# Reviewing a minibinder against a TetR family regulator

The binder covers a largely helical surface on a TetR family transcriptional regulator from Eubacteriales. The surface combines an exposed nonpolar patch with charged side chains and a short loop beside it. The starting design, a 64-residue minibinder, meets it mainly through its second and fourth helices.

Target sequence: MRKIVGEKKKTQRNRFTRMCMGDALVNIMQQKAYDKISVSDIVKKAGVSRMTYYNYYETKEELVKDYIEEITSLYLEEEKNNLKEKNNIMDYVHILFLIKFFDRYGKFFVTLADAGMYSFIIDAANIIMEKEYKDNYSTSDDADFLKKKTYELYFYSGAMVNVFLQWQKNGKNITPEELAGIITDYRRIS

Starting binder: LEEVFESFINMDPDGMRAIRKAVNDDDKEMLREFAKIAKKHKSARARLALHALADPLGDDDFLD

The two are predicted to dock like this:
């Protein structure tokens, strides 16, 4: 059976290997412009073979997308394990948890946005919001209702990404608690 | 060893490399110690390490 580049299935078993390459990319981005980072740079830093890289990825952008998806999965897993009430994903407690979780990746996300990959960040935010919304409103059989609700989700995810990135760029000049409070007060008004 | 695990938690490639080395070498004592540390840590990233530490050594993607 021949191997096709980028066709190896992403499983729980190989998740650690994939995270190694993502962590390596993030580390190299501290020292080198994204466009200048080679596959050789990534695999050397990650301690994997070039064959391993090409088993999962054809392009560097695929690695970036996969890494963001893995971070998103870690967030959802931590949220599930650490927040017992799932009734309102837009309340202060959930927003604060989200801000604190993604804060550790803040420089990575700012670097991606500056490198022209803002759409990857938005796509991840939309996936989170869609999953959280479905988990809280999954009793509806009305597909038209759910379709219209997705635009409300896109409104909130876009605002959240913009506010988070600006906060990171401003040197986090207010606390996560203050930021969460501002977000939840604004949402209540609207 | 706790310092190494904490560097993994903080996305330091050296921490990730150390855990990979223990797996690649089938260093059962090191794997056991990392698993103890990971079990005390309540983050999703620690659970990712625990999964890797408990997986059969059939993953040949790693290099030292």
């Amino acid at each position: 059976m021949r191997k096709i580049v980028g066709e190896k299935k992403k499983t729980q078993r190989n998740r650690f290997t994939r995270m190694c390459m993502g962590d390596a990319l993030v580390n190299i981005m501290q020292q080198k412009a994204y466009d200048k980072i080679s596959v050789s740079d990534i695999v050397k830093k990650a301690g994997v073979s070039r064959m391993t890289y090409y088993n999962y990825y054809e392009t560097k952008e695929e690695l970036v997308k996969d890494y963001i998806e893995e971070i998103t999965s870690l967030y959802l897993e931590e949220e599930k394990n650490n927040l017992k009430e799932k009734n309102n994903i837009m309340d202060y407690v959930h927003i604060l948890f989200l801000i604190k979780f993604f804060d550790r990746y803040g420089k990575f996300f700012v670097t991606l946005a500056d490198a022209g990959m803002y759409s990857f960040i938005i796509d991840a935010a939309n996936i989170i919001m869609e999953k959280e919304y479905k988990d809280n409103y999954s009793t509806s059989d009305d597909a038209d209702f759910l379709k219209k609700k997705t635009y409300e989700l896109y409104f909130y995810s876009g605002a959240m990404v913009n506010v988070f990135l600006q906060w990171q760029k401003n040197g986090k000049n207010i606390t996560p608690e203050e930021l969460a409070g501002i977000i939840t007060d604004y949402r209540r008004i609207s | 060893l706790e310092e190494v695990f904490e560097s993994f938690i903080n996305m330091d490639p050296d921490g990730m490399r150390a855990i990979r080395k223990a797996v690649n070498d089938d260093d059962k004592e090191m794997l056991r110690e990392f698993a103890k540390i990971a079990k005390k840590h309540k983050s999703a990233r620690a659970r990712l390490a625990l999964h890797a530490l408990a997986d059969p050594l059939g993953d040949d993607d790693f290099l030292d």

All structures and binding effects here are computed, and however believable, none has been measured. Each candidate is made from, and compared with, the reference, meaning the best design up to that point. Edits always name binder residues.

## M11G

For binding to the target, M11G is predicted to be harmful. The loop methionine rests against the target's D23, R104 and Y105, and with glycine the complex cannot be placed with confidence. Losing that side chain probably costs useful packing in this background, and the reference stands.

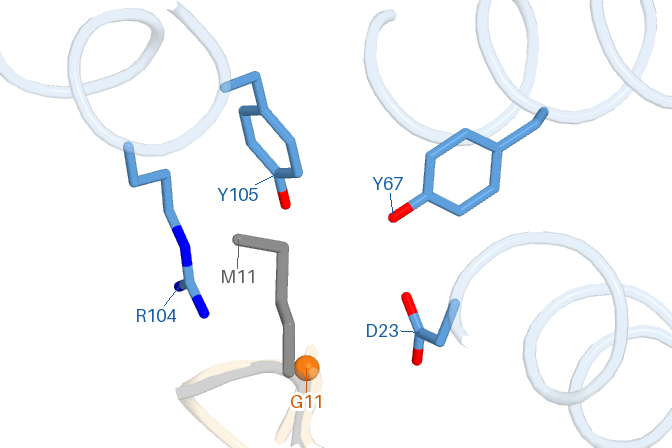
M11G beside the target's D23, Y67, R104 and Y105, with the old side chain gray, the new residue orange and target residues blue. Throughout, dashed lines are the polar contacts of just the one model drawn; the text follows the consensus of the predictions, so the two can differ.

## I19L, R20Y and R45A

In the variant with I19L, R20Y and R45A, predicted recognition of the target is poorer. In the reference, the binder's I19 and R20 lie against the target's F16, with R20 also reaching C20 and hydrogen bonding to the backbone of A46. The binder's R45 forms a salt bridge with the target's D23, which alanine cannot do. No reliable arrangement emerges to separate the effects, and the set is dropped.

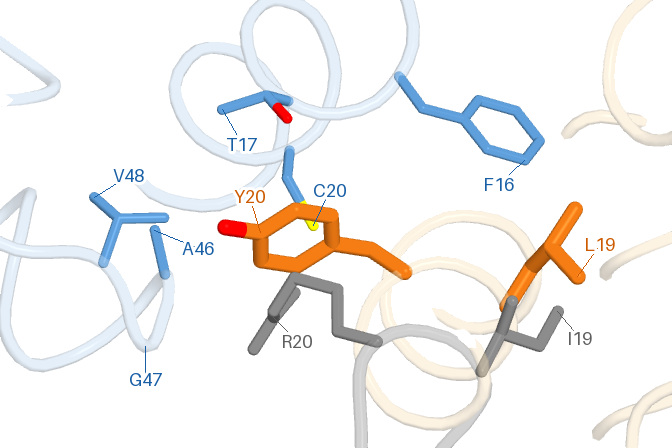
R20Y and I19L near the target's F16, T17, C20 and A46 to V48.

## R20L

With R20L engineered into this binder, the target is expected to find it a tighter partner. Leucine on helix 2 keeps the contact with the target's F16 but gives up those with C20 and A46. The binder shifts: its M16 leaves the target's F16 and M19 for D23, its M11 reaches the target's V26, and its R17 settles against the target's A46. An uncharged, greasy side chain plausibly suits the aromatic ring better, though the shift may also contribute. R20L enters the reference.

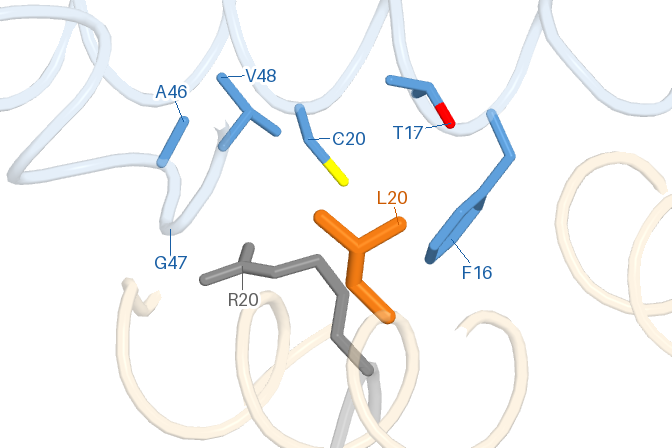
R20L with the target's F16, T17, C20 and A46 to V48.

## L48F

L48F is predicted to be very harmful to binding. The leucine on helix 4 nestles among the target's R15, F16 and M19, while the phenylalanine variant has no dependable placement. A larger, rigid ring may not fit this space, so leucine stays.

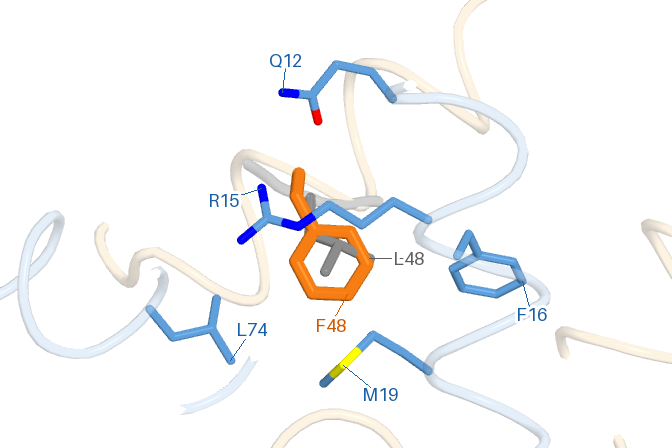
L48F among the target's Q12, R15, F16, M19 and L74.

## M16K

In the M16K variant, modelled recognition is much poorer, and the edit is discarded. The methionine on helix 2 lies across the target's C20, D23 and A24. Lysine leaves the bound arrangement uncertain. Despite the nearby aspartate, burying a charge against the target's cysteine and alanine is probably costly.

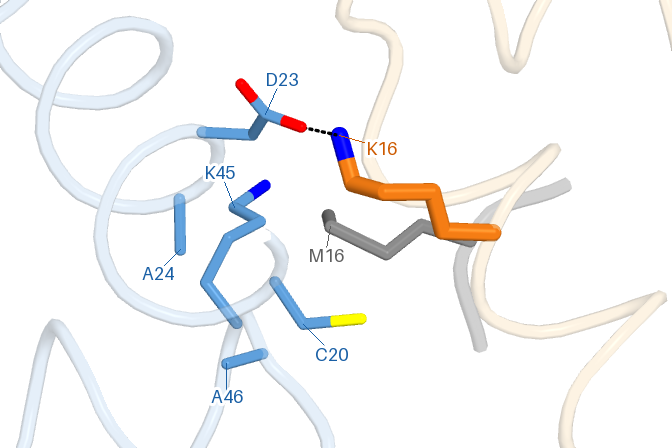
M16K beside the target's C20, D23, A24, K45 and A46.

## P13A and L20F

Given P13A and L20F, the binder is expected to be a looser partner. Its P13 on helix 2 touches the target's N27 and K45, and its L20 meets the target's F16. The variant yields no trustworthy complex. Ring crowding or lost proline packing could be responsible, and neither edit is kept.

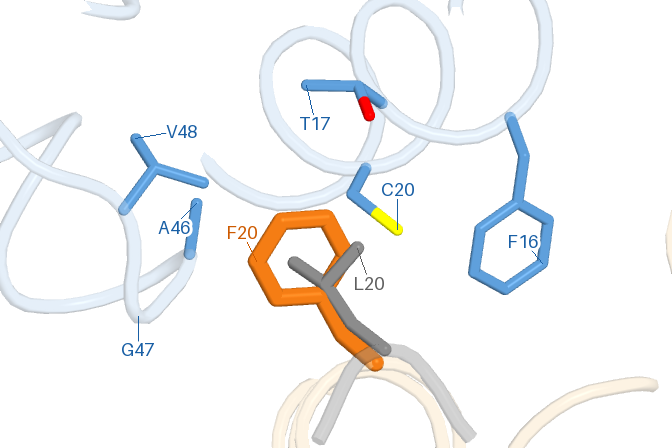
L20F near the target's F16, T17, C20 and A46 to V48.

## M16A and I19L

For predicted binding, M16A with I19L is strongly beneficial. Alanine retains only the methionine's contact with the target's C20, and leucine lies on the target's F16 as isoleucine does. The binder's L20 now reaches the target's C20 and its V23 meets the target's R13, while its M11 loses the target's D23 and V26. A smaller side chain may let helix 2 sit closer, and leucine generally favors helices, but their shares cannot be separated. Both join the reference.

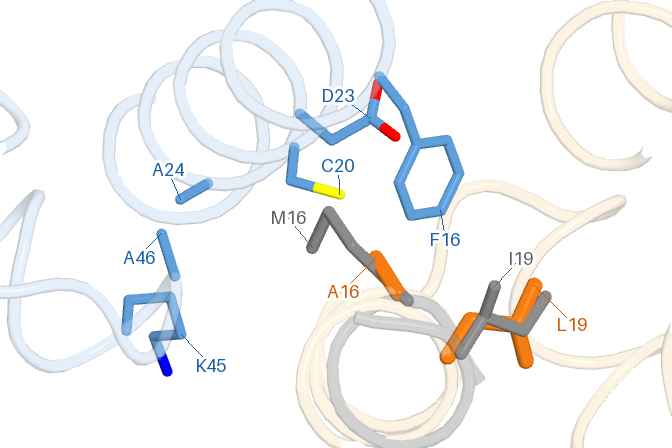
M16A and I19L with the target's F16, C20, D23, A24, K45 and A46.

## P13V

In the P13V variant, computed recognition is essentially intact. Valine touches the target's N27 and K45 just as proline does, although the binder's A16 loses contact with the target's C20. Another compact nonpolar residue seems able to serve here. With no clear gain, proline remains.

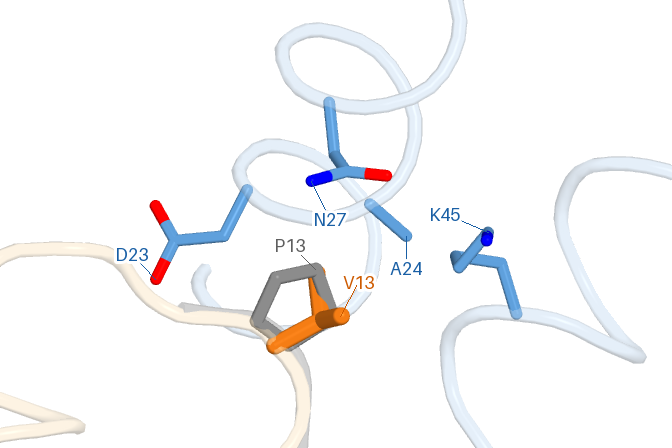
P13V beside the target's D23, A24, N27 and K45.

## M11G, N24F and D55E

If M11G, N24F and D55E are introduced together, the target is predicted to find the binder a tighter partner. On helix 2, an asparagine that only grazes the target's R13 becomes a phenylalanine lying against R13 and V48. On helix 4, glutamate reaches the target's Q12, whereas aspartate only skims R13.

Glycine removes the methionine's contact with the target's Y105 and just brushes R104. M11G alone is unfavorable in the starting design, but methionine now has less packing to lose, and the other edits may offset any cost. All three are adopted, with no individual credit.

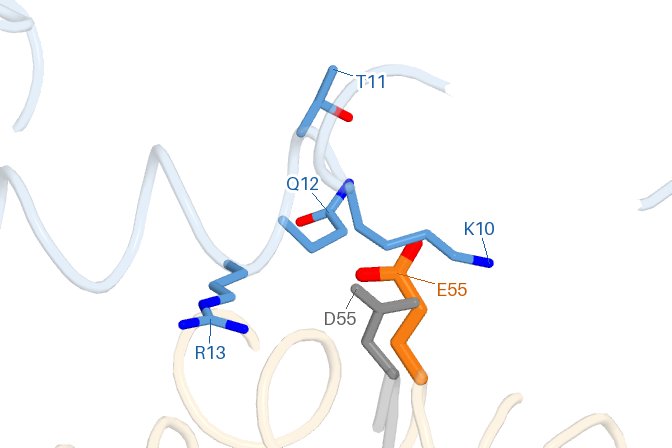
D55E near the target's K10, T11, Q12 and R13.

## L20T

The predicted effect of L20T on binding is severely harmful. Leucine by now covers the target's F16, T17 and C20, and threonine gives no credible bound structure. Shorter, polar and less suited to a helix, it probably covers this patch poorly. The reference keeps leucine.

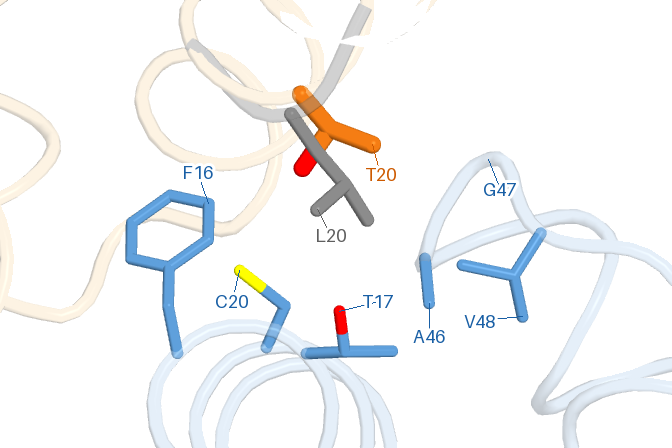
L20T with the target's F16, T17, C20 and A46 to V48.

## R45F

In the R45F variant, recognition is predicted to be far poorer. The arginine on helix 4 pairs with the target's D23, despite the like charge of the target's R104 nearby. Phenylalanine cannot form that salt bridge, a likely reason the complex is no longer well defined. The edit is set aside.

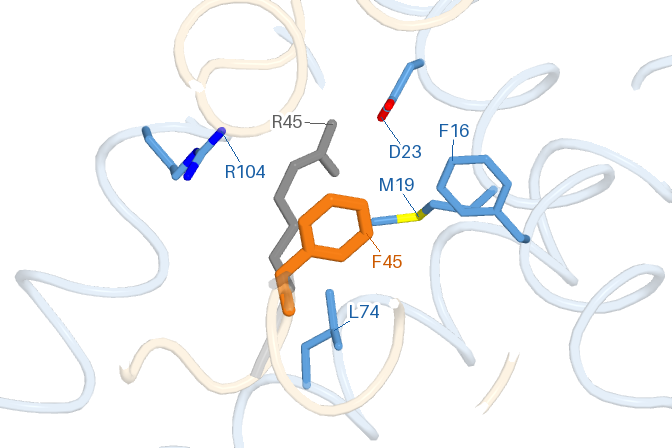
R45F laid onto the reference's pose, with the target's F16, M19, D23, L74 and R104.

## P56A

With P56A, the target is expected to find the binder a tighter partner. Neither residue at this helix 4 position touches the target consistently, and the only new contact is distant, between the binder's P13 and the target's A24. The contacts do not really explain the gain, though alanine may steady the helix by restoring the backbone hydrogen bond donor that proline lacks. P56A is carried forward.

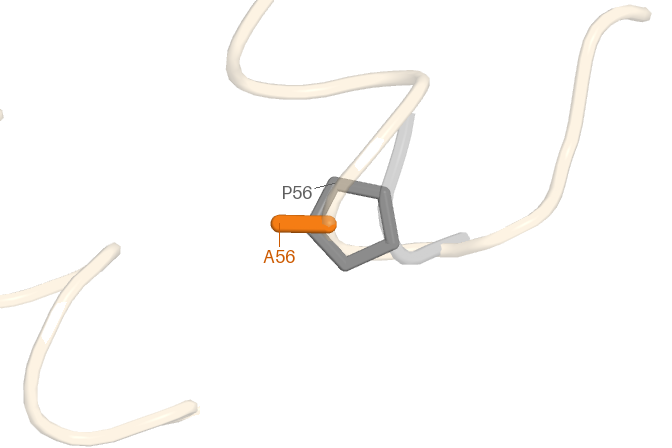
P56A, with no target residue close enough to be drawn.

## R45K

For predicted binding, R45K is about inconsequential. Lysine keeps the salt bridge with the target's D23, remains near R104 and adds packing against M19 and L74, while the binder's P13 loses the target's A24. Positive charge appears to matter more than which side chain supplies it. The reference retains arginine.

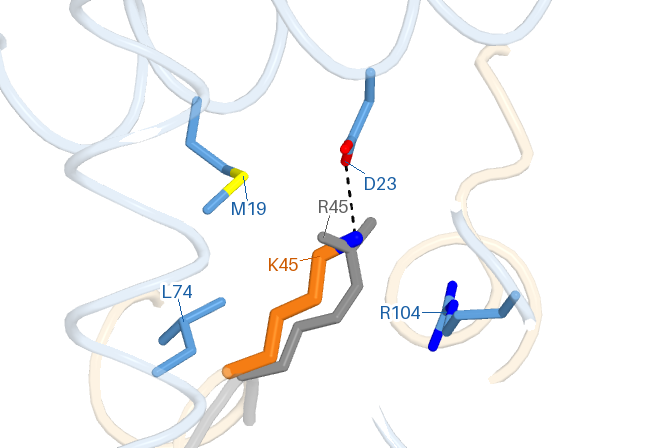
R45K among the target's M19, D23, L74 and R104.

## R17P, V23A and H51Q

In the variant with R17P, V23A and H51Q, modelled recognition is much poorer. The binder's R17 hydrogen bonds to the backbone of the target's K45 and lies along A46 and G47, whereas proline scarcely reaches that stretch. Alanine weakens the valine's contact with the target's R13, which the binder's F24 also loses. Glutamine keeps the histidine's packing on the target's Q12 and adds a hydrogen bond, but the backbone of the binder's I9 loses its bond to the target's R104.

Proline inside helix 2 is a plausible culprit, though not isolated. None of these edits is kept.

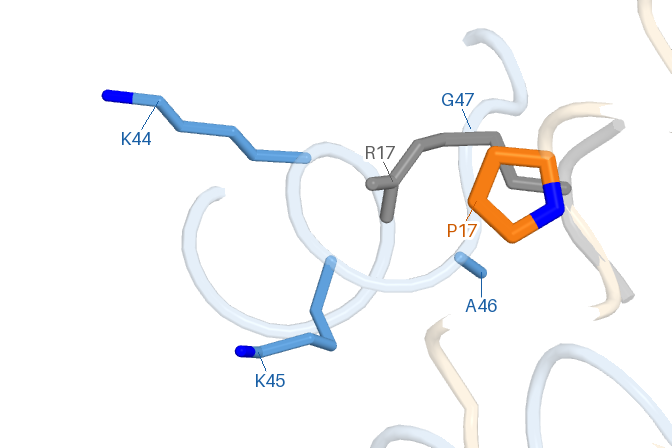
R17P beside the target's K44, K45, A46 and G47.

## R45E

If R45E is engineered in, the target is predicted to find the binder a far looser partner, and no secure placement results. Glutamate puts a negative charge where arginine pairs with the target's D23. Any attraction to the target's R104 apparently fails to compensate, so arginine stays.

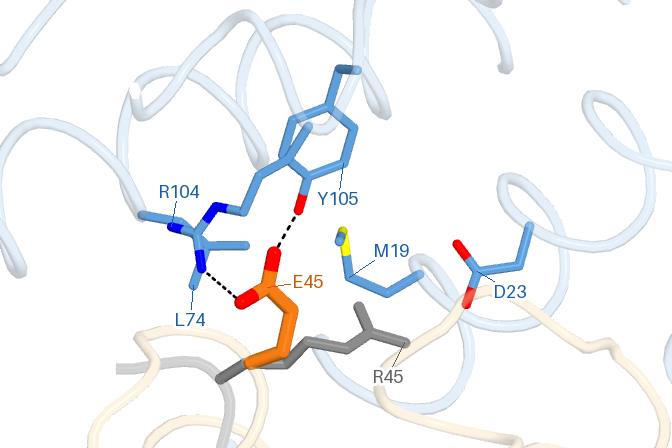
R45E near the target's M19, D23, L74, R104 and Y105.

## R45F, R47T and L48M

Together, R45F, R47T and L48M are predicted to be very harmful to binding. These helix 4 edits remove the side chains that form salt bridges with the target's D23 and E77, and replace the leucine seated among the target's R15, F16, M19 and E70. The resulting complex is too uncertain to read. R45F is already damaging alone, so little can be concluded about the other two, and the reference is unchanged.

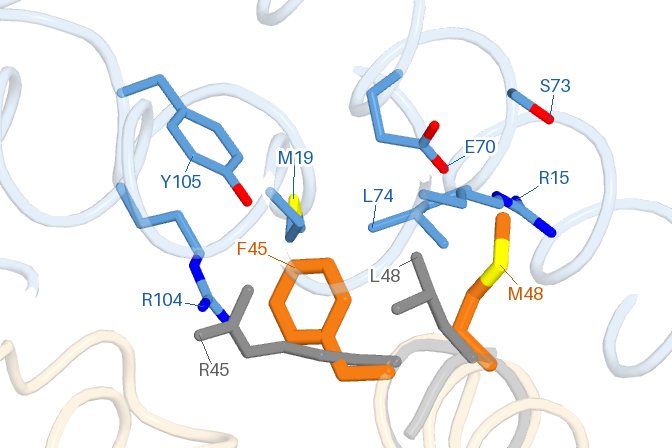
L48M and R45F laid onto the reference's pose, with the target's R15, M19, E70, S73, L74, R104 and Y105.

## The resulting design

The best design carries M11G, M16A, I19L, R20L, N24F, D55E and P56A. It is predicted to bind far better than the start, with a confidently modelled interface.

Resulting sequence: LEEVFESFINGDPDGARALLKAVFDDDKEMLREFAKIAKKHKSARARLALHALAEALGDDDFLD

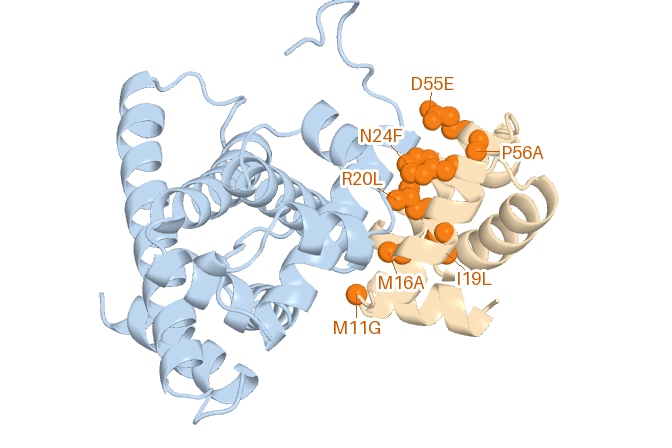
The whole complex, with the target pale blue, the binder pale orange and side chains that differ from the start as orange spheres.

## What this target wants

The predictions favor close nonpolar packing around the target's F16, supplied by the binder's F8, L19, L20, L48, A49 and A52. Leucine is preferred at binder positions 20 and 48. Alanine at binder position 16, facing the target's C20, does well alongside L19.

They also favor arginine or lysine at binder position 45, opposite the target's D23. Around the edges, the binder's R17 bonds to the backbone of the target's K45, its R47 pairs with the target's E77, its V23 and F24 cover the target's R13, and its E55 bonds to the backbone of the target's Q12 and R13. None of these four is tested alone. Away from the contacts, alanine is favored over proline at binder position 56, while position 13 accepts proline or valine.

On the binder, the predictions argue against lysine at 16, threonine at 20, phenylalanine at 48, and phenylalanine or glutamate at 45. Aromatic residues at 20 and proline at 17 are also suspect, although they appear only in combination with other edits.